The binder, an antibody Fv, covered a patch of helices and adjoining loops on a STAS domain-containing protein. Much of this surface was hydrophobic, with an aspartate and several exposed backbone groups offering hydrogen bonds.

Target sequence: MPPLYTDALLRIWHTADPPGLRLAGQVDMTNQSALMHHLLAVDAPPDDITLDLTEVTFFSFASLHALAAFAQALGPVQRLILHTRTPVIADMLLACGWNRPELPLTLLEEIPDD

Starting binder: VH: EVQLVESGGGLVQPGRSLTLSCGASGFTFDDYFMHWVRQAPGKGLEWVSGIFQFGYYKGYADSVKGRFIISRDNAKNSLYLHMRSLTAEDTALYYCAKIEFGFDSADFRIDYWGQGTLVTVSS VL: QSVLTQPPSVSAAPGQKVAISCSGSTSNIGLFAVSWYQQFPGTAPKLLLYDTNKRPSGIPDRFSGSKSGTSATLGITGLQTGDEAVYFCSTLDDSSNRWLFGGGTKLTVL

Co-folded model of the target and the binder:
């Protein structure tokens, strides 16, 4: 299926099962608005929203803060699930305090084959 | 009381290697990310490198990337900077810095600095 | 090339006021809060302002900060000879996830 969004740095696809988005490339200020637009359009309630970051090579701090703000605005039965293959995103979330238990944000870390 | 004590500086010849250490006390070291910041004599501050709590996210200034390696040992409350291929432009006082983050405003600030350890690269 | 630009020096008489500028870009000052550091000769820097305009405990209210667009400003009123120092701005740059310092501004109180 073609991506929902393409620029020089980032591609975004819709995912249906689980509902959410898949990202490839780099997320920064030049594409953050597009990411939030498509993320807000995900038709998931009452299901959690999954953001597949396994092919993301760069994630700016402002864009992670925007994801945390999005998660904070979710209803009481939804979480934002971040799917990663490296511990780098986990380290960034911890550094910024986005691992707070009241924030409906869950990190799903896939252990890479070495 | 928060203390950051740098060590390992000295006089080295160009092309050689040196490892700096920073011993931390008075706070839960594992909860904070750390920076190295340097200041050449009579010059301004330059961010050199940063490392997050788990030690997986590491950042480097362009001037040192590929030559310097930052690391931490959370069991020893210690931060390290391994410097290779040193040049005269690396001559500076090197500060260990504790970073505080303001969650609601994405405010990153250095709330504590060490006293620095001097690295002089000279033939 | 992400750079924070400060004037190299400013001066004013005791009791007067100064403003120290810090110019950046949309990827740094335009997005993030600015911190300011004060450094006296022979000493480590210390935090002067954080979150653009907030003072740590012990910093008097004659030190103030603001930002507009891609520029930040440190304001000092009621200048004292003890305010002679170098002042640095700092912020994060989103395009690289790197921390930036301005070149520093030497304040002389004449």
């Amino acid at each position: 299926m073609p991506p929902l969004y393409t620029d020089a740095l980032l591609r975004i696809w819709h995912t249906a099962d689980p509902p959410g988005l898949r990202l490839a490339g780099q997320v920064d200020m030049t594409n953050q608005s597009a990411l939030m637009h498509h993320l807000l359009a995900v038709d998931a309630p009452p299901d959690d929203i999954t953001l597949d970051l396994t092919e993301v090579t760069f994630f700016s701090f402002a864009s992670l803060h925007a994801l945390a703000a999005f998660a904070q605005a979710l209803g009481p039965v939804q979480r934002l699930i971040l799917h990663t293959r490296t511990p780098v995103i986990a380290d960034m979330l911890l550094a910024c305090g986005w691992n707070r238990p009241e924030l409906p944000l869950t990190l799903l870390e896939e252990i890479p084959d070495d | 009381e928060v203390q950051l004590v740098e060590s390992g500086g000295g006089l080295v010849q160009p092309g050689r290697s040196l490892t700096l250490s920073c011993g931390a006390s008075g706070f839960t070291f594992d909860d904070y990310f750390m920076h190295w910041v340097r200041q050449a004599p009579g010059k301004g501050l330059e961010w050199v490198s940063g490392i997050f709590q788990f030690g997986y996210y590491k950042g480097y200034a362009d001037s040192v990337k590929g030559r310097f390696i930052i690391s931490r040992d959370n069991a020893k409350n210690s931060l390290y900077l391994h410097m290779r291929s040193l040049t005269a432009e690396d001559t500076a006082l090197y500060y260990c810095a504790k970073i505080e983050f303001g969650f609601d405003s994405a405010d990153f600030r250095i709330d504590y600095w060490g006293q620095g350890t001097l690295v002089t690269v000279s033939s | 090339q992400s750079v924070l630009t400060q004037p190299p020096s400013v001066s004013a008489a005791p009791g007067q006021k100064v403003a120290i500028s810090c110019s950046g870009s949309t990827s740094n000052i335009g997005l993030f809060a600015v911190s300011w550091y004060q450094q006296f000769p022979g000493t480590a820097p210390k935090l002067l302002l954080y979150d653009t305009n907030k003072r740590p405990s012990g910093i008097p209210d004659r030190f103030s900060g603001s930002k507009s667009g891609t520029s930040a400003t440190l304001g000092i009123t009621g200048l004292q000879t003890g305010d002679e120092a170098v002042y640095f701005c700092s912020t994060l740059d989103d395009s690289s996830n790197r921390w930036l310092f301005g070149g520093g501004t030497k304040l002389t109180v004449l």

All structures and binding effects here were computed, not measured. Binder residues are marked HC (heavy chain) or LC (light chain), and numbering runs sequentially along each chain instead of following an antibody scheme.

At the start, CDR-H2 lay against the target helix running from P87 to C96, with several backbone hydrogen bonds to target D91. CDR-L3 gathered around target F61, and CDR-H3 reached the target loop holding G97, W98 and R100. Each variant was built on the best design so far, called the working design, and compared with it.

## Variant 1: HC F33Y

HC F33, in CDR-H1, rested against target A95. With HC F33Y applied, predicted binding stayed about level, and the change was not kept.

The tyrosine touched the same alanine, and its hydroxyl found no partner on the target. Elsewhere, LC D94 lost a hydrogen bond to the backbone of target F61. Either aromatic ring seemed to serve at this position.

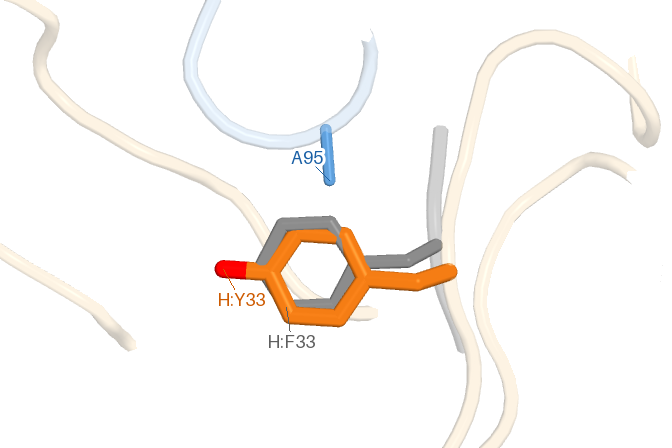
HC F33Y beside target A95, with the old side chain in gray, the new one in orange and the target in blue. Each close-up shows one of several predicted models, with close polar atoms joined by dashes; only those that persist from model to model count as bonds in the text.

## Variant 2: LC L92I and N97V

Both changes fell in CDR-L3. LC L92 touched target F61, while LC N97 lay against target F58, S60 and F61 and hydrogen-bonded to the backbone of F59 and F61. Carrying L92I and N97V, the modelled complex appeared less stable than the working design, so both were dropped.

The isoleucine still met F61, but the valine only grazed it, and HC F103 shifted from target R100 toward A68, Q72 and L103. A valine side chain cannot make an amide's hydrogen bonds, which was the likeliest cost, although neither change was tested alone.

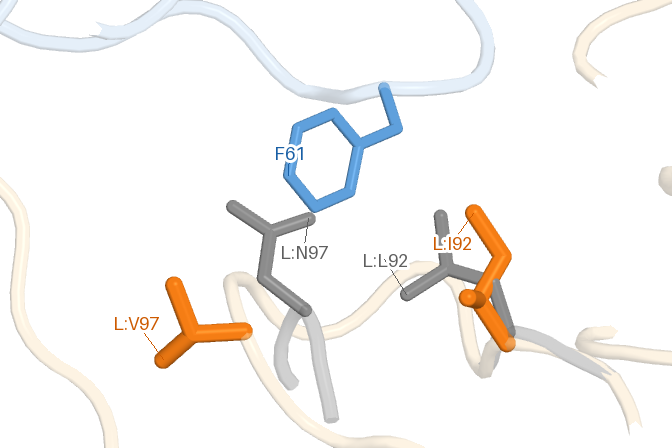
LC N97V and L92I around target F61, with the old binder laid onto the new pose.

## Variant 3: HC F52N

HC F52, in CDR-H2, sat among target F61, D91, M92 and A95. The F52N variant was predicted to bind far more weakly than the working design and was discarded.

No reliable placement on the target emerged, so its contacts could not be read. Asparagine is smaller and much more polar than phenylalanine, and probably could not fill the mostly greasy space between target F61 and M92.

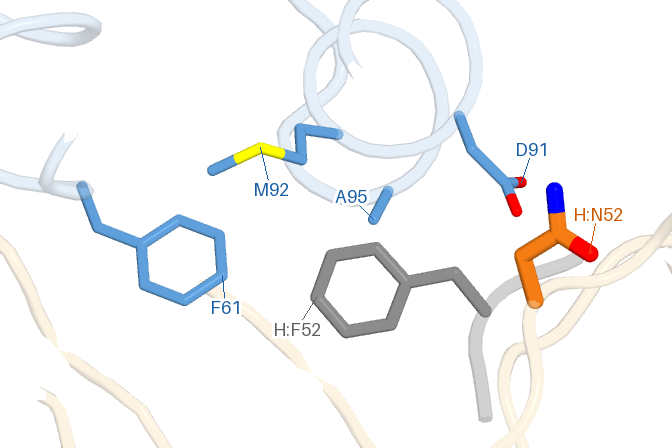
HC F52N laid onto the earlier design's pose, with target F61, D91, M92 and A95.

## Variant 4: HC F101Y and LC D94S

HC F101, in CDR-H3, touched target C96. LC D94, in CDR-L3, touched target A62 and hydrogen-bonded to S60 and the backbone of F61 and A62. When F101Y and D94S were applied, predicted binding went down, and the working design stood.

The tyrosine kept the C96 contact, and LC F32 gained contact with target F61. The serine held on to A62 but lacked the bonds to S60 and F61. Its shorter reach may explain the decline, though the tyrosine could have contributed.

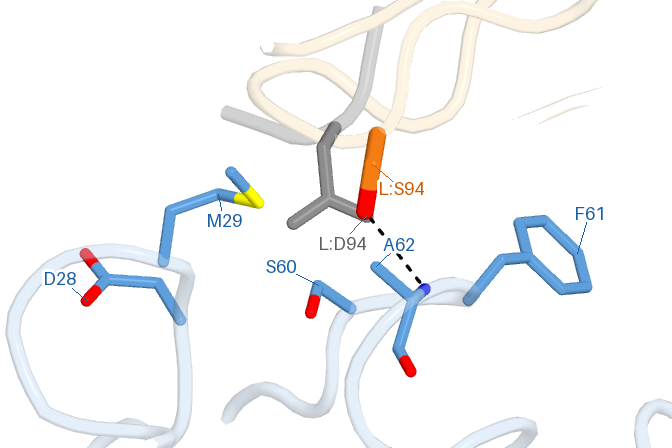
LC D94S with target D28, M29, S60, F61 and A62.

## Variant 5: HC Y57E and LC N97I

HC Y57, in CDR-H2, contacted target F61, V88, D91 and M92, and its backbone bonded to D91. LC N97 held the target backbone at F59 and F61. With Y57E and N97I, the computed complex looked far less stable than the working design, and neither was retained.

The model gave no trustworthy binding geometry. Glutamate would put a negative charge near target D91 while removing a ring from a hydrophobic patch, and isoleucine would give up the asparagine's hydrogen bonds. Either or both could have been responsible.

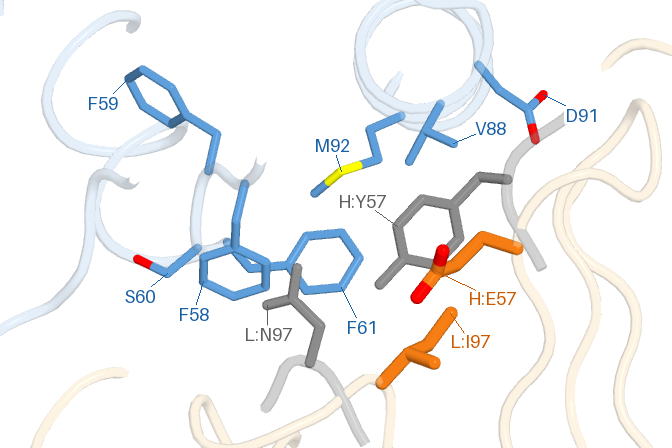
LC N97I and HC Y57E with target F58, F59, S60, F61, V88, D91 and M92.

## Variant 6: HC F54P

HC F54, in CDR-H2, leaned on target L94 and bonded to target D91 through its backbone. Predicted binding of the F54P variant was far weaker than that of the working design, which stayed in place.

Its position on the target was uncertain. Proline has no backbone NH to donate and restricts loop shape, so it plausibly disrupted the run of hydrogen bonds around D91.

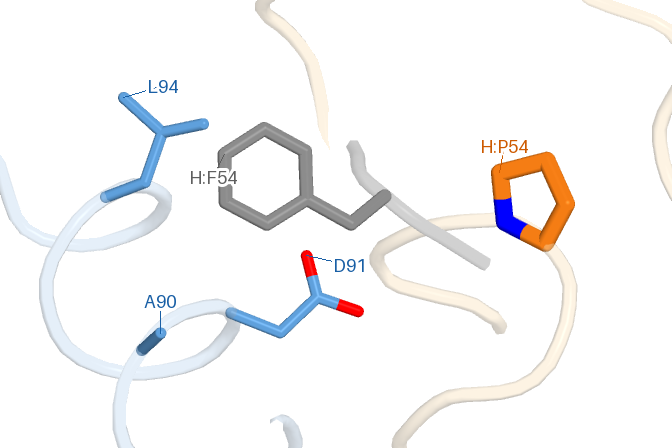
HC F54P laid onto the earlier design's pose, with target A90, D91 and L94.

## Variant 7: LC T26I and F32Y

In CDR-L1, LC T26 only brushed target M29, and LC F32 made similarly faint contact with target F61 and A62. Applying T26I and F32Y raised predicted binding, and this variant became the working design.

The isoleucine settled against M29, a good hydrophobic match. The tyrosine lay on F61 and A62 and hydrogen-bonded to the A62 backbone. LC D94 traded its links with F61 and A62 for contact and a hydrogen bond with M29, and HC F108 reached target F61. Firming up two marginal contacts probably helped, but the credit could not be divided.

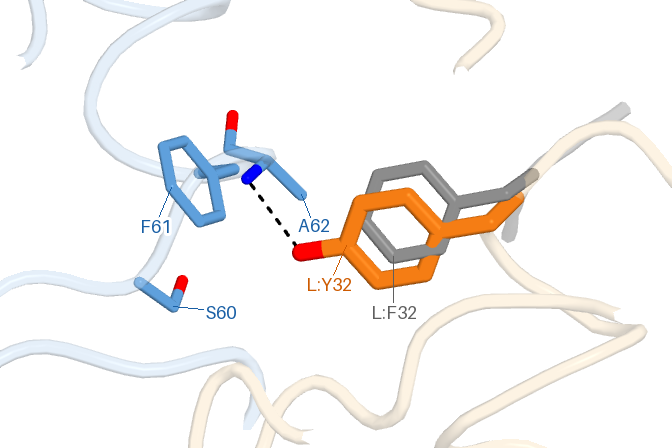
LC F32Y with target S60, F61 and A62.

## Variant 8: HC F101W

HC F101 now touched target C96 and W98. Carrying F101W, the modelled complex appeared about as stable as the working design, so phenylalanine stayed.

The tryptophan contacted target A95 and C96 and bonded to the C96 backbone, but no longer touched W98. LC L31 also gained contact with target A62. The larger ring seemed to exchange one interaction for others without a net benefit.

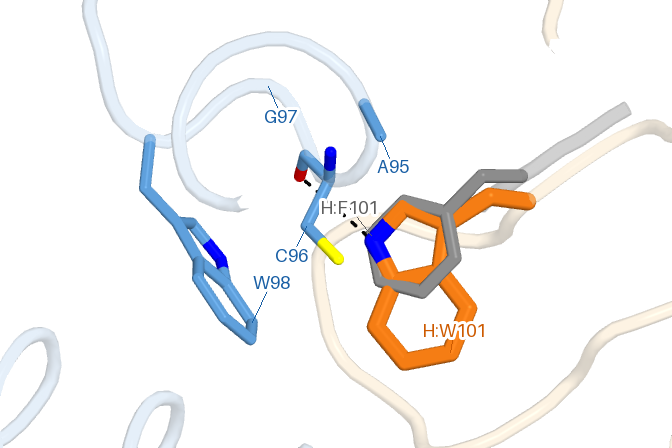
HC F101W with target A95, C96, G97 and W98.

## Variant 9: HC Y57K

HC Y57 lay across target F61, V88 and M92, with its backbone bonded to D91. The Y57K variant was expected to bind far less strongly than the working design and was set aside.

No dependable structure of the complex resulted. This single change pointed to the tyrosine itself. Since both charges had now fared badly here, glutamate admittedly with a second change, losing the ring from a hydrophobic patch was a better explanation than the sign of the charge.

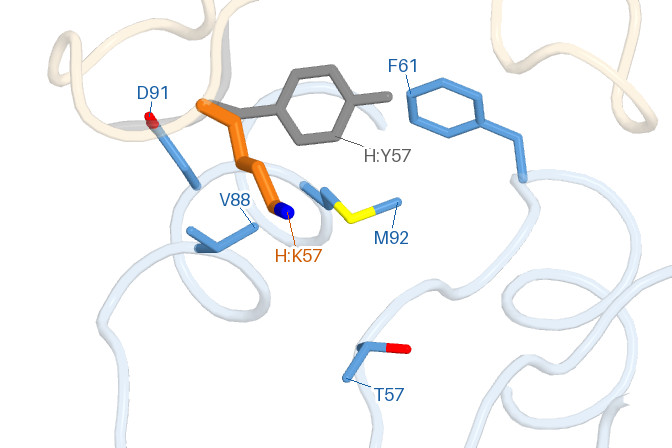
HC Y57K laid onto the earlier design's pose, with target T57, F61, V88, D91 and M92.

## Variant 10: HC Y56K

Next door, HC Y56 covered target P87, V88 and D91 and also bonded to D91 through its backbone. With Y56K applied, computed binding fell steeply, and the change was dropped.

The binder could not be placed with confidence. A lysine near an aspartate might look attractive, but a flexible, charged chain was probably a poor substitute for a flat ring over proline and valine.

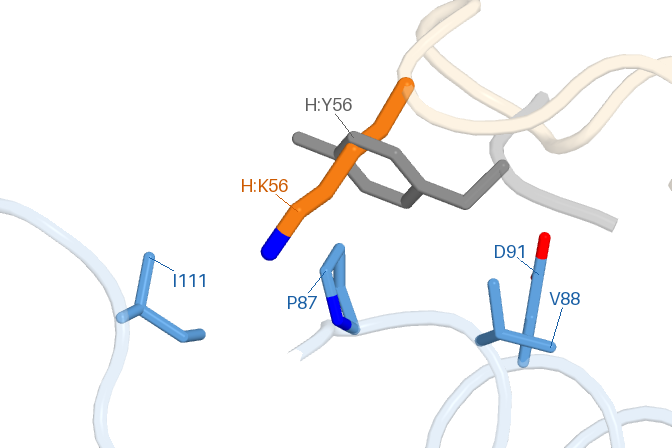
HC Y56K laid onto the earlier design's pose, with target P87, V88, D91 and I111.

## Variant 11: HC F52Y and F54R

HC F52 sat among target F61, D91, M92 and A95, while HC F54 touched target L94 and made a backbone bond to D91. With F52Y and F54R, the predicted complex appeared more stable than the working design, and both were carried forward.

The tyrosine kept F61, D91 and M92 and touched V88 in place of A95. The arginine formed salt bridges with target D91 and E109 and bonded to the P87 backbone. The loop also readjusted: HC positions 54 and 55 lost their backbone bonds to D91, and HC Q53 left L94 and A95 to bond to the D91 backbone. HC F33 gained contact with target F61.

Pairing a positive charge with two acids while preserving the ring at HC 52 was a plausible reason for the gain, though neither change was isolated.

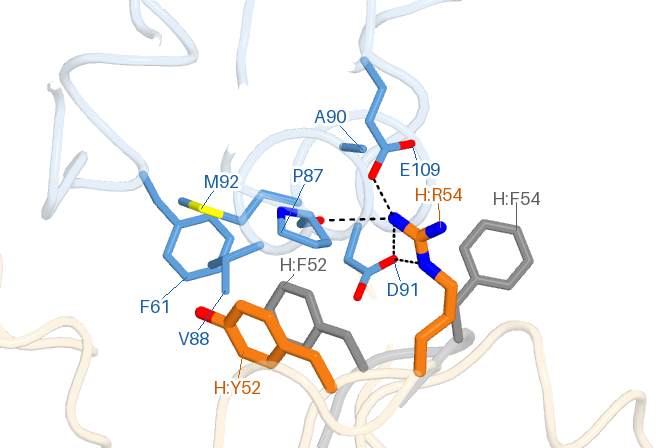
HC F52Y and F54R with target F61, P87, V88, A90, D91, M92 and E109.

## Variant 12: HC Q53P and F103L

HC Q53 touched target D91 and bonded to its backbone. HC F103, in CDR-H3, rested on target G97 and used its own backbone to bond to W98. The variant with Q53P and F103L was predicted to bind less strongly than the working design and was not kept.

The proline touched D91 and A95, and the leucine touched G97 and R100, but both hydrogen bonds were gone. Their loss may have outweighed a new backbone bond from HC R54 to D91 and renewed contact between LC L92 and target F61. Which change cost more remained open.

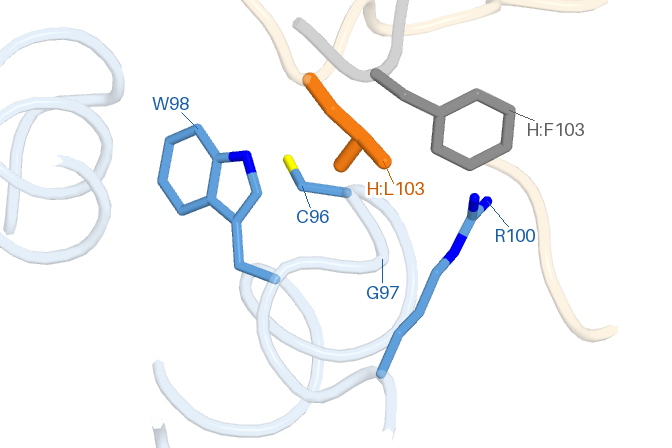
HC F103L with target C96, G97, W98 and R100.

## Variant 13: HC A106L

HC A106, in CDR-H3, had no consistent contact with the target. When A106L was applied, predicted binding went up, and the change joined the working design.

The leucine reached target A62, H65 and W98, and LC L92 regained contact with target F61. Here the gain belonged to a single change, most likely because the longer hydrophobic side chain covered surface that alanine could not reach.

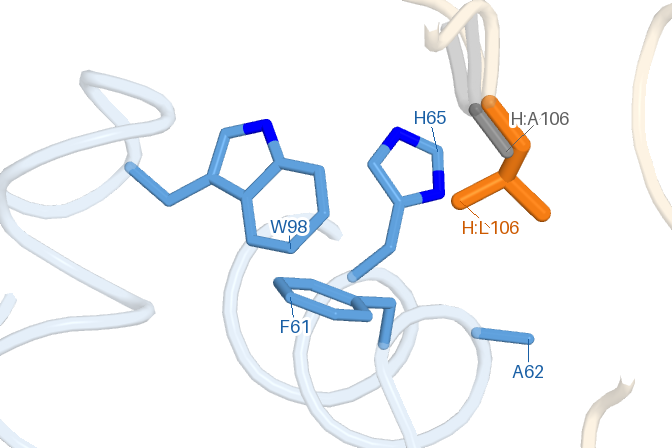
HC A106L with target F61, A62, H65 and W98.

## Variant 14: HC F33L and LC N97P

HC F33 touched target F61 and A95. LC N97 touched target F58 and F61 and bonded to the backbone of F59 and F61. Carrying F33L and N97P, the modelled complex appeared far less stable than the working design, and both were discarded.

The leucine kept only A95, and the proline merely skimmed F58. CDR-H2 shifted too, with HC Q53 losing its hold on target D91. Both changed positions had let go of F61, which, together with the missing hydrogen bonds, probably accounted for the large drop.

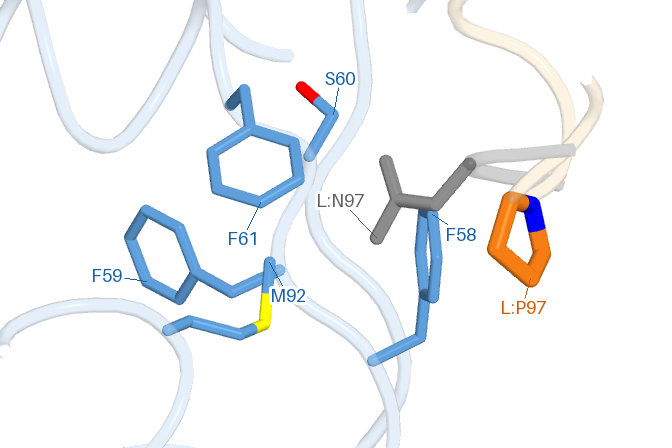
LC N97P with target F58, F59, S60, F61 and M92.

## Variant 15: LC D94E and N97L

LC D94 touched target M29, bonded to its backbone and to S60, and sat near the similarly charged target D28. LC N97 still touched F58 and F61 and held the backbone of F59 and F61. The variant with D94E and N97L was computed to bind more weakly than the working design and was dropped.

The glutamate kept the aspartate's bonds and added contact with D28 and S60, without escaping the nearby negative charge. The leucine touched only F58. In CDR-H3, HC L106 lost target W98 and HC F108 lost C96, while HC F101 gained F61. Losing the asparagine's hydrogen bonds was again the likeliest cause, though repulsion from D28 may have contributed.

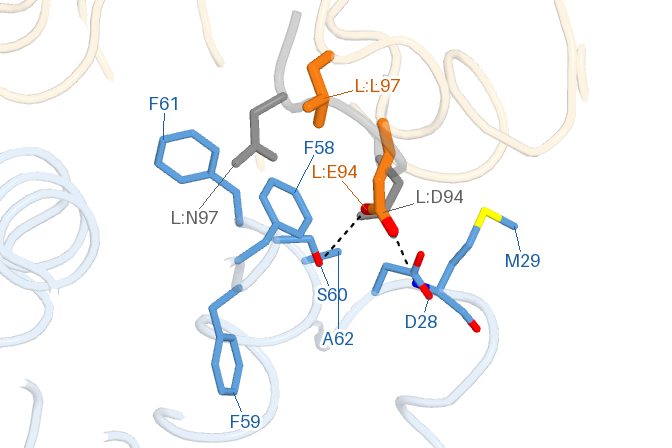
LC D94E and N97L with target D28, M29, F58, F59, S60, F61 and A62.

## The resulting design

The best design was variant 13, carrying HC F52Y, F54R and A106L with LC T26I and F32Y. Its predicted binding was far better than the starting binder's, and its interface was modelled with confidence.

Final binder: VH: EVQLVESGGGLVQPGRSLTLSCGASGFTFDDYFMHWVRQAPGKGLEWVSGIYQRGYYKGYADSVKGRFIISRDNAKNSLYLHMRSLTAEDTALYYCAKIEFGFDSLDFRIDYWGQGTLVTVSS VL: QSVLTQPPSVSAAPGQKVAISCSGSISNIGLYAVSWYQQFPGTAPKLLLYDTNKRPSGIPDRFSGSKSGTSATLGITGLQTGDEAVYFCSTLDDSSNRWLFGGGTKLTVL

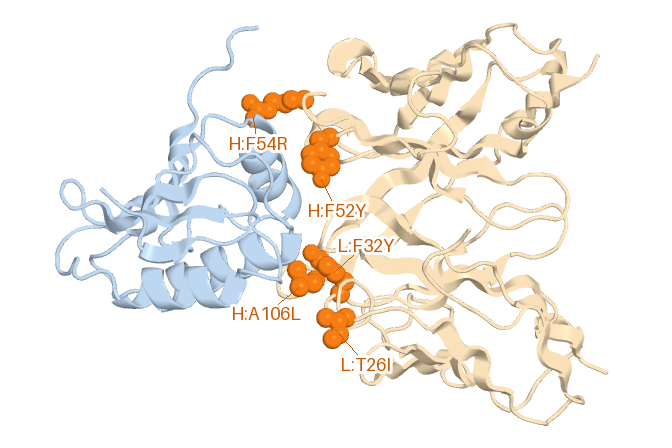
The whole final complex, with the target in pale blue, the binder in pale orange and the side chains that differ from the start as orange spheres.

## What this target wants from a binder

The predictions favored surrounding target F61 with aromatic and hydrophobic side chains: HC F33, Y52 and F108, and LC Y32 and L92. Along the target helix bearing P87, V88 and M92, they favored rings at HC 52, 56 and 57. At the margins, the preferred design had leucine at HC 106, reaching target H65 and W98, and isoleucine at LC 26, against target M29.

Favored polar groups had specific partners: arginine at HC 54 with target D91 and E109, tyrosine at LC 32 with the A62 backbone, aspartate at LC 94 with S60, and asparagine at LC 97 with the backbone of F59 and F61. The evidence for these, as for LC 26, came from paired changes, although every variant that replaced LC N97 lost predicted binding.

The predictions argued against a small polar residue at HC 52, lysine at HC 56, either charge at HC 57, proline in the hydrogen-bonding stretch of CDR-H2, and nonpolar replacements for LC N97. Enlarging the rings at HC 33 or 101 brought no predicted gain.